The target is the chaperone modulator CbpM from Verrucomicrobium.

Target sequence: MNPTDPAESETFTVHSLEGVVELTHTSRHLVAVYCRHGFISPLSEEVHGGWTFDDEAVRKLRRMESMRSAFGINLAGLHLIEELQQELETLREEVRFLRGQVR

Starting nanobody, numbered sequentially along the chain: QVQLVETGGGLVQAGGSLRLSCAASGRTSSILLMAWFRQAPGTEREFVALIIWGRFTKYADSVKGRFVISRDNDKNMAYLQMNSLKSEDTAIYYCGAILKPRGSMTVTSDTMDYWGQGTQVTVSS

This is the structural model for those sequences.
């Protein structure tokens, strides 16, 4: 392995549901809710003996748990935040485009 | 217990193709992940490709675009289609399997639950 390669994606970590709960401090129930509502995309489906997750899912769960515990944001609020973030990115792209036309 | 048997190795010209097969038997319904590793003389086993349940795949950078891993869960088979072979691909190829992960685990040669016996692939220039 080349340790200086930014694509050290040759290292790959998998997490069980138990591992995710431990790493993110998010209850099993809440993780399941996030998966069923599409906030989190597991690597394997529940019907195959349980969800498994990659590091990206762990990072997103940590961010969501941080928002929930810091601000008391519930599932409906997380949906709204996601929608607003998407709308904001769309508007940022429009601004970049309009700036290019003026110049 | 799970047993893994690799087949399909052999001698091939550079630029050629070869398809490896890994047959799993025993308690195969508990296999989360199947992977291919390879080992050239004087080196450690290195990751080549993995597949989770027949859908999620990941490849080593050195083989991306040339190798394709697939899995037939009904037949308990994993396949590695190797195209555009280079002399540096010469190695013994090993099939490995991980059952359900305990907590969090990095997929390495040390974390495989089961190994096959290996099959030799030799790429001549």
């Amino acid at each position: 392995m080349n340790p200086t390669d930014p694509a050290e994606s040759e290292t790959f970590t998998v997490h069980s549901l138990e591992g995710v709960v431990e790493l993110t401090h998010t209850s099993r129930h809440l993780v399941a809710v996030y998966c069923r509502h599409g906030f989190i995309s597991p690597l394997s489906e529940e019907v195959h003996g349980g969800w498994t997750f990659d590091d990206e899912a762990v990072r997103k769960l940590r961010r969501m748990e941080s928002m929930r515990s810091a601000f008391g944001i519930n599932l409906a609020g997380l949906h709204l935040i996601e929608e607003l973030q998407q709308e904001l990115e769309t508007l940022r792209e429009e601004v970049r485009f309009l700036r290019g036309q003026v110049r | 217990q799970v047993q893994l048997v690799e087949t399909g190795g052999g001698l091939v010209q550079a630029g050629g193709s070869l398809r490896l097969s890994c047959a799993a038997s025993g308690r195969t319904s508990s296999i989360l992940l199947m992977a291919w590793f390879r080992q050239a003389p004087g080196t450690e086993r290195e990751f080549v490709a993995l597949i989770i349940w027949g859908r999620f795949t990941k490849y080593a950078d050195s083989v991306k675009g040339r190798f394709v891993i697939s899995r037939d869960n009904d037949k308990n088979m994993a396949y590695l289609q190797m195209n555009s072979l280079k002399s540096e691909d010469t190695a013994i190829y090993y099939c490995g399997a991980i059952l359900k992960p305990r907590g969090s685990m990095t997929v390495t040669s040390d974390t495989m639950d089961y190994w096959g016996q290996g099959t030799q692939v030799t790429v001549s220039s």

All structures and binding effects here are computed rather than measured, so they could be mistaken.

The first round tries K100D, and the binder likely ranks alongside the starting design, our baseline. Lys100 in CDR3 only grazes the target's Gly49, and aspartate finds no lasting partner. The binder's Val107 also loses touch with the target's Val14. Reversing the charge at this marginal contact seems to matter little, and the baseline stays.

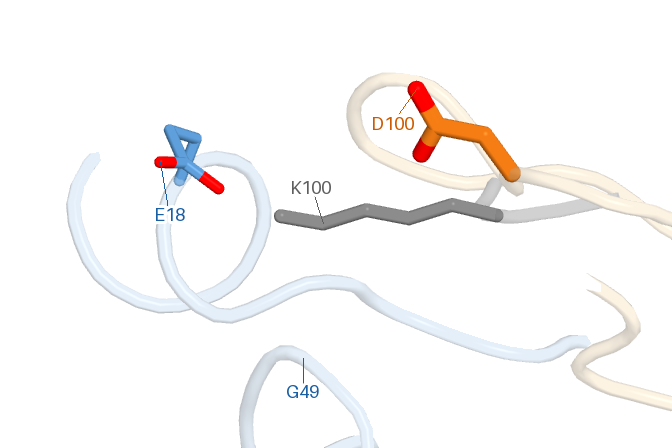
K100D near the target's Glu18 and Gly49, with the old side chain in gray, the new one in orange and target residues in blue. Throughout, dashed lines are the polar contacts of just the one model drawn; only those that persist from model to model count as bonds in the text.

Next, S104R is predicted to lower affinity. Ser104 in CDR3 rests against the target's His15 and hydrogen bonds to it, while the arginine version yields no reliable bound structure. A long, charged side chain may not fit where the small hydroxyl does, so serine stays.

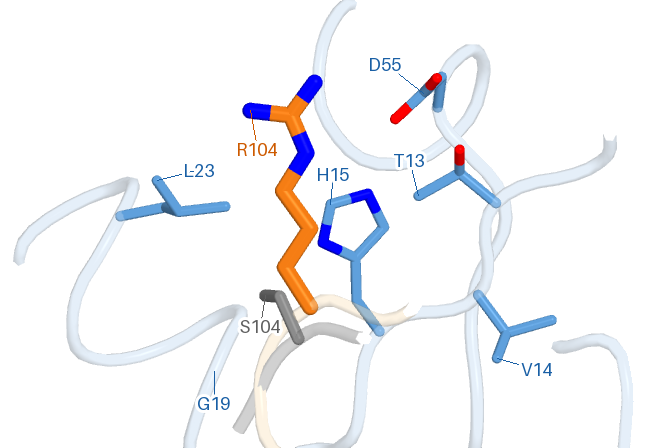
S104R with the target's Thr13, Val14, His15 and Leu23.

If the binder takes I52M, the complex is expected to form about as readily. Both isoleucine and methionine at this CDR2 position lean on the target's Leu43. That hydrophobic contact apparently accepts a branched or a flexible partner, and the baseline keeps isoleucine.

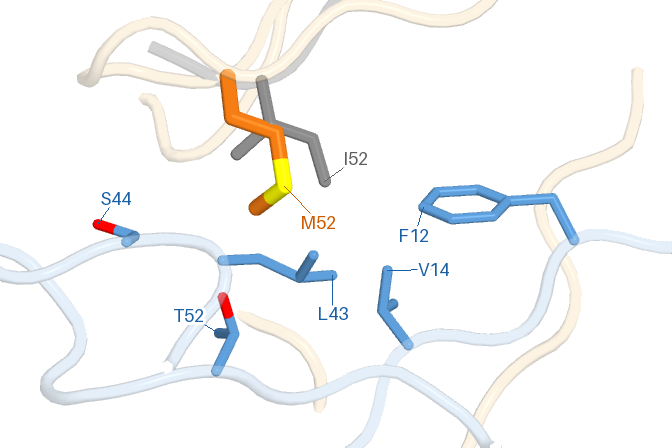
I52M with the target's Phe12, Val14 and Leu43.

Predicted binding after T106D is about the same. Thr106 in CDR3 hydrogen bonds to the target's Thr13. Aspartate preserves that bond and also touches the target's Thr11, but the extra contact brings no clear gain and the mutation is dropped.

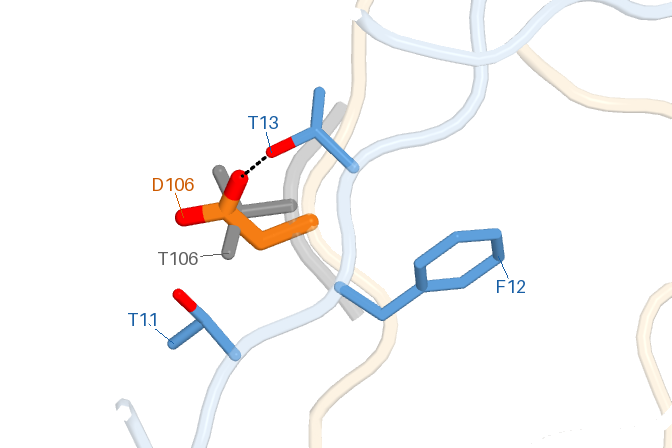
T106D with the target's Thr11, Phe12 and Thr13.

With S104K, the binder likely ranks below the baseline. As with arginine, serine's close fit to the target's His15 gives way to a complex that cannot be modelled with confidence. Length or positive charge could be the trouble, since both replacements share them. Serine remains.

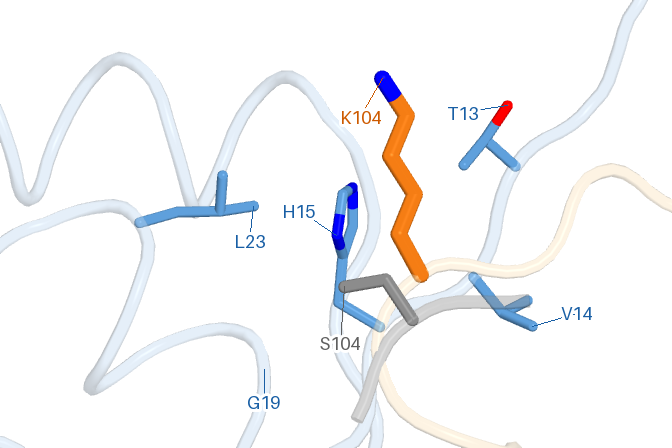
S104K with the target's Val14, His15 and Leu23.

G103Y raises predicted affinity over the baseline. Gly103 in CDR3 holds the target's Ser16 through backbone hydrogen bonds. Tyrosine keeps them and lays its side chain against Glu18, Gly19 and Glu22 on a target helix. Elsewhere, the binder's Leu32 and Trp53 pick up the target's Val14 and Ser44 respectively, while Val107 lets go of Val14. Covering helix surface that glycine cannot reach probably explains the gain, and this design becomes the baseline.

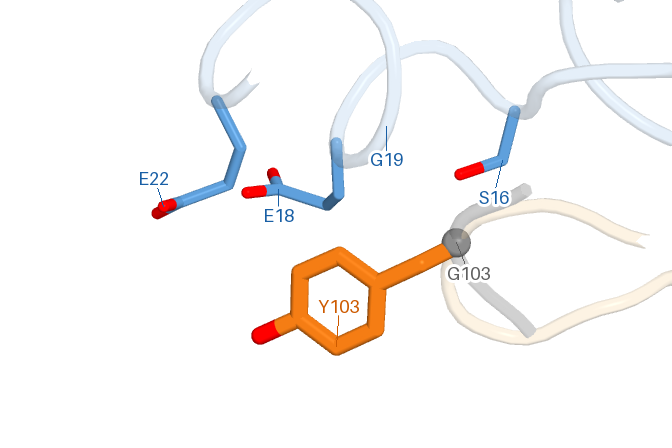
G103Y with the target's Ser16, Glu18, Gly19 and Glu22.

If the binder takes L32Q, the complex is predicted to form less readily. Leu32 in CDR1 nestles against the target's Val14 and Thr52. Glutamine trades that for a hydrogen bond to Thr52, and the binder's Trp53 slips off the target's Ser44. A polar bond seems a poor substitute for leucine's nonpolar fit, so leucine stays.

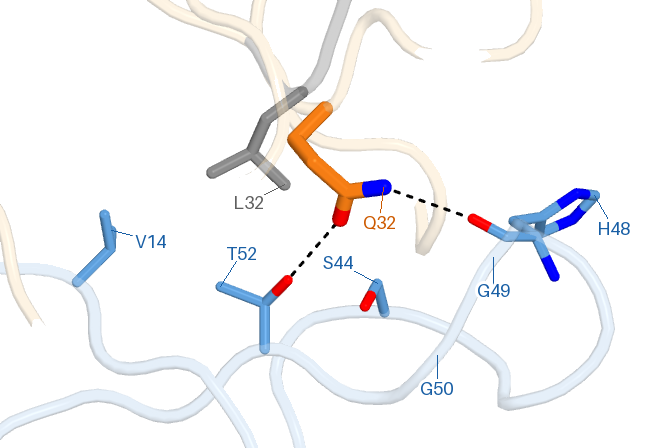
L32Q with the target's Val14, Ser44 and Thr52.

Modelled binding after R55N is essentially unchanged. Arg55 in CDR2 forms a salt bridge with the target's Glu45, whereas asparagine makes no persistent contact, and the Trp53 contact with the target's Ser44 goes too. Salt bridges exposed to water often contribute little, which may be the case here. The baseline holds.

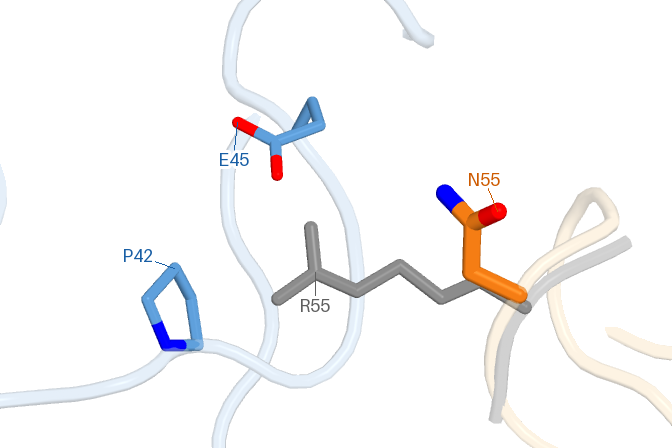
R55N with the target's Pro42 and Glu45.

With M105V, the binder likely ranks above the baseline. Either residue at this CDR3 position pairs its backbone with that of the target's Val14. The binder's Lys58 gains a salt bridge to the target's Glu10, while Trp53 leaves the target's Ser44. The local contacts don't explain the improvement, though valine favors extended strands and may steady the pairing. The baseline now carries G103Y/M105V.

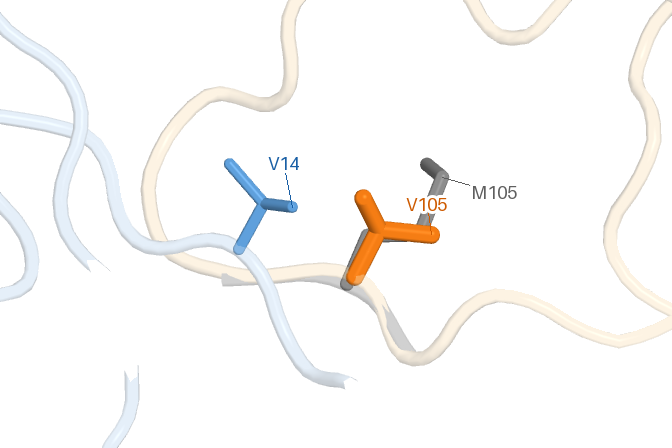
M105V with the target's Val14.

Against this new baseline, L32Y lowers predicted affinity. Leucine here touches the target's Val14. Tyrosine keeps that contact and also meets the target's Thr52, hydrogen bonding to it, so the added contacts give no sign of the loss. Taken with glutamine, this suggests the site prefers a moderately sized, wholly nonpolar side chain. Leu32 is retained.

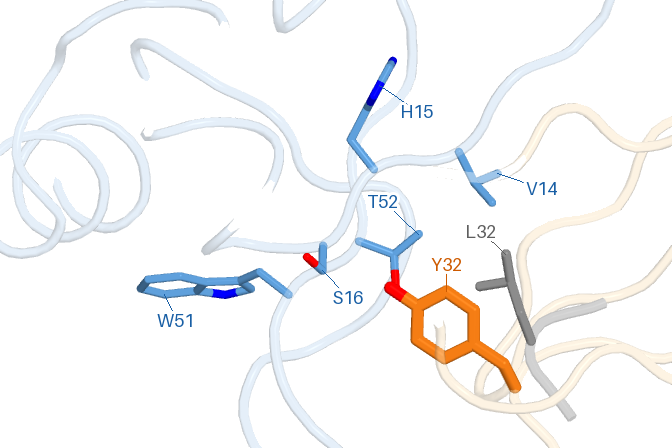
L32Y with the target's Val14, Trp51 and Thr52.

If the binder takes Y103Q, the complex should form about as readily, by prediction. Glutamine keeps the backbone bonds to the target's Ser16, but of tyrosine's helix contacts it retains only Gly19. The salt bridge from the binder's Lys58 to the target's Glu10 also disappears. Neither that bridge nor the aromatic ring looks essential, though tyrosine stays in the baseline.

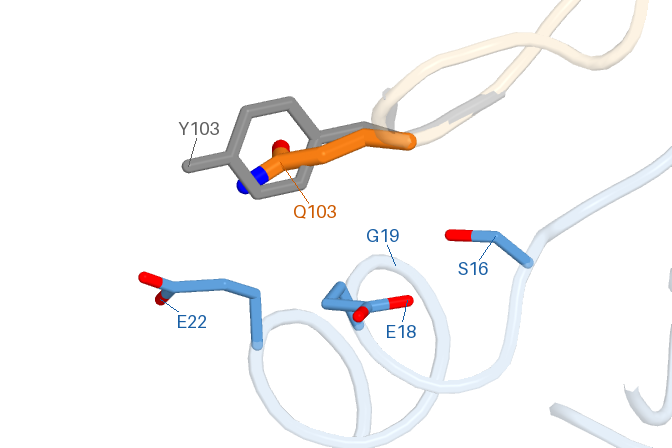
Y103Q with the target's Ser16, Glu18, Gly19 and Glu22.

Predicted binding after L33Y is much weaker. Leu33 in CDR1 only brushes the target's Val14, tyrosine makes no stable target contact, and the Lys58 salt bridge is lost. Such small changes don't account for so large a drop. The bulky ring may instead disturb how the binder's own loops sit together, and the mutation is discarded.

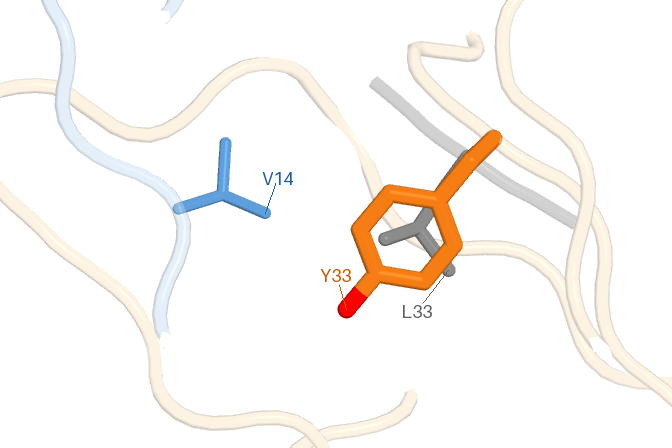
L33Y with the target's Val14.

With W53K, the binder likely ranks level with the baseline. Trp53 in CDR2 lies against the target's His48, and lysine does likewise. Its long carbon chain can plausibly stand in for the ring at this contact, but without a gain tryptophan is kept.

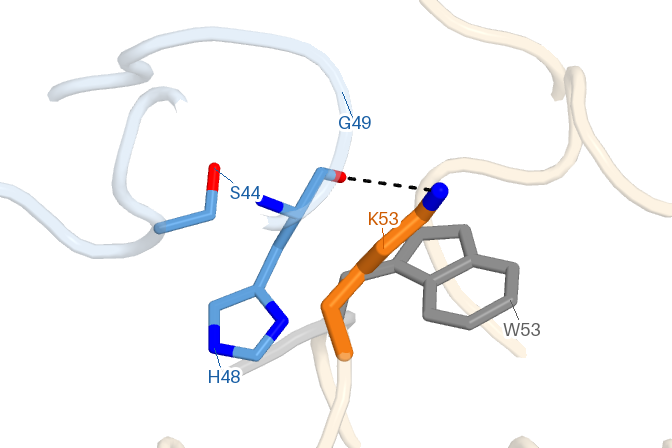
W53K with the target's Ser44, His48 and Gly49.

Y103L leaves predicted affinity near baseline. Leucine reproduces tyrosine's backbone bonds to the target's Ser16 and its contacts with Glu18, Gly19 and Glu22, while the binder's Lys58 again loses its salt bridge. Tyrosine, glutamine and leucine all reach the target's Gly19, so covering that spot may matter more than the exact chemistry. Tyrosine carries on.

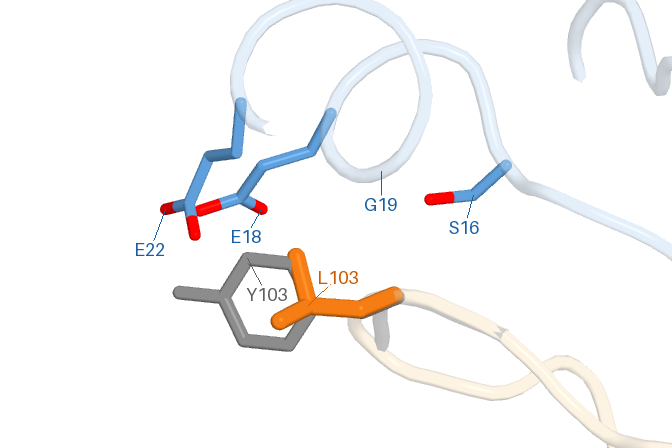
Y103L with the target's Ser16, Glu18, Gly19 and Glu22.

If the binder takes T106L, the complex is expected to form just about as readily. Leucine gives up threonine's hydrogen bond to the target's Thr13 and only skims Thr11, Phe12 and Thr13. With both aspartate and leucine tolerated, this position appears permissive and its hydrogen bond dispensable. The baseline is unchanged.

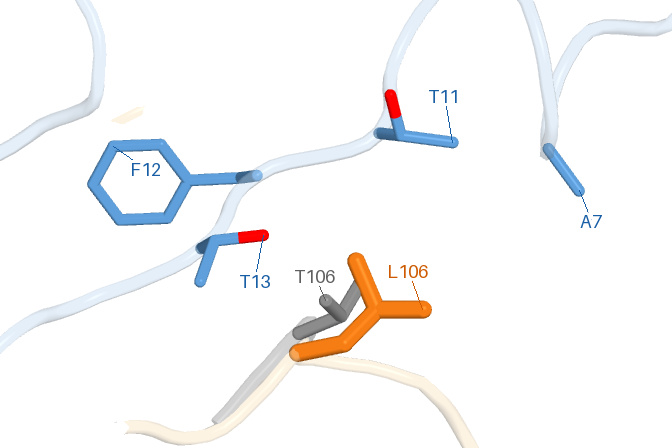
T106L with the target's Thr11, Phe12 and Thr13.

Computed binding after T108S is about the same. Neither threonine nor serine at this CDR3 position stays in contact with the target. The binder's Lys100 loses a hydrogen bond to the backbone of the target's Gly49 at no evident cost, echoing the tolerance for K100D. Threonine stays.

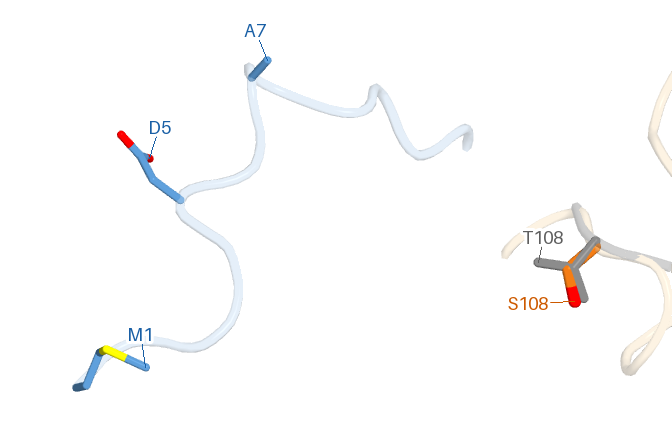
T108S with the target's Met1, Asp5 and Ala7.

With S104P, the binder likely ranks far below the baseline. Proline still touches the target's His15 but loses serine's hydrogen bond, and the binder shifts on the target. The binder's Arg102 loses its backbone bond to the target's Ser16, and Tyr103 loses its backbone pairing with that residue, settling against Val14, His15 and Ser16. The binder's Leu32 also leaves Val14.

Proline has no hydroxyl or backbone NH and restricts the chain's shape, so it probably distorts this stretch of CDR3. Like arginine and lysine, it fails to reproduce serine's small, polar fit, and it is set aside.

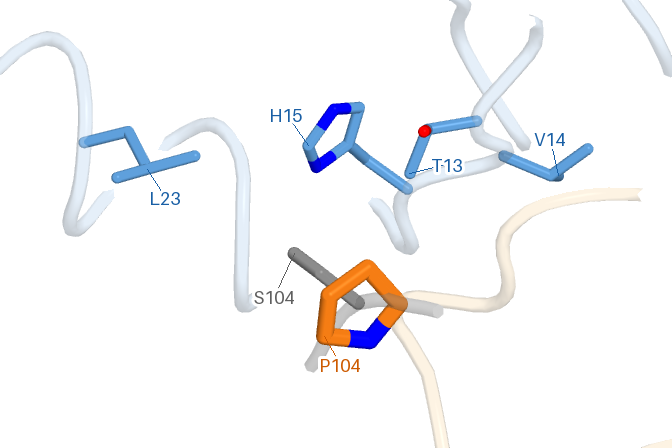
S104P with the target's Thr13, Val14, His15 and Leu23.

L33I keeps predicted affinity at roughly baseline. Isoleucine, like leucine, makes only glancing contact with the target's Val14, and the neighboring Leu32 loses its own contact there. Set beside tyrosine, this suggests that position 33 needs an aliphatic side chain of about leucine's size, with some freedom in branching. The baseline keeps leucine.

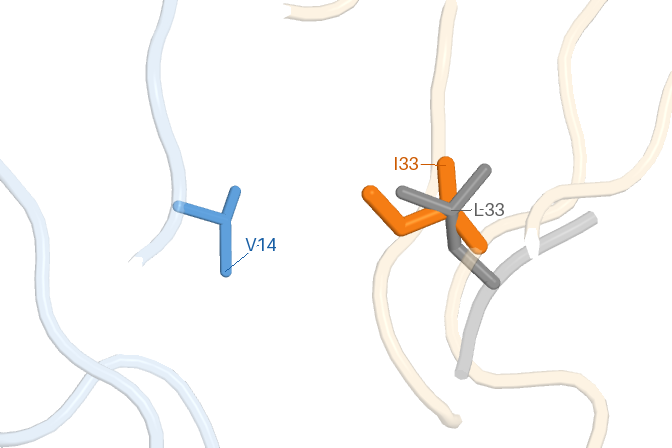
L33I with the target's Val14.

The best design overall is therefore G103Y/M105V. It is predicted to bind far better than the starting nanobody, with moderate confidence in the modelled interface.

Final sequence: QVQLVETGGGLVQAGGSLRLSCAASGRTSSILLMAWFRQAPGTEREFVALIIWGRFTKYADSVKGRFVISRDNDKNMAYLQMNSLKSEDTAIYYCGAILKPRYSVTVTSDTMDYWGQGTQVTVSS

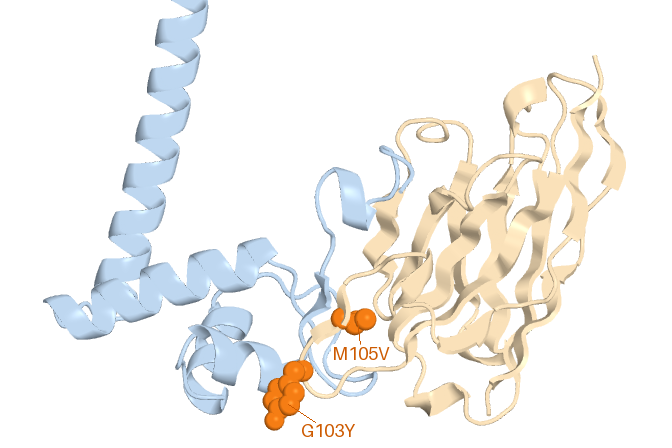
The final complex, with the target in pale blue, the binder in pale orange and the side chains changed by G103Y/M105V as orange spheres.

Against CbpM, the predictions favor a CDR3 that runs along the target from Phe12 to Ser16, with binder residues 103, 105 and 107 pairing backbone to backbone with Ser16, Val14 and Phe12. Position 103 does better with a side chain that reaches the helix around the target's Gly19, and tyrosine, leucine and glutamine serve about equally. Position 104 favors small, polar serine beside the target's His15, and position 105 favors valine over methionine.

Around that strand, the models favor leucine at binder position 32, next to the target's Val14, and leucine or isoleucine at 33. The binder's Leu50, Ile52, Phe56, Lys58 and Val107 surround the target's Phe12, with Ile52 and Phe56 also covering Leu43. Of these only position 52 was varied, and it accepts methionine. Binder positions 53, 55, 100, 106 and 108 tolerate the replacements tried.

The changes to avoid, on these predictions, are proline or long, positively charged side chains at 104, tyrosine at 33, and glutamine or tyrosine at 32. Preserving the backbone pairing and matching side chain size to each site appear to count for more than adding a hydrogen bond or keeping a salt bridge.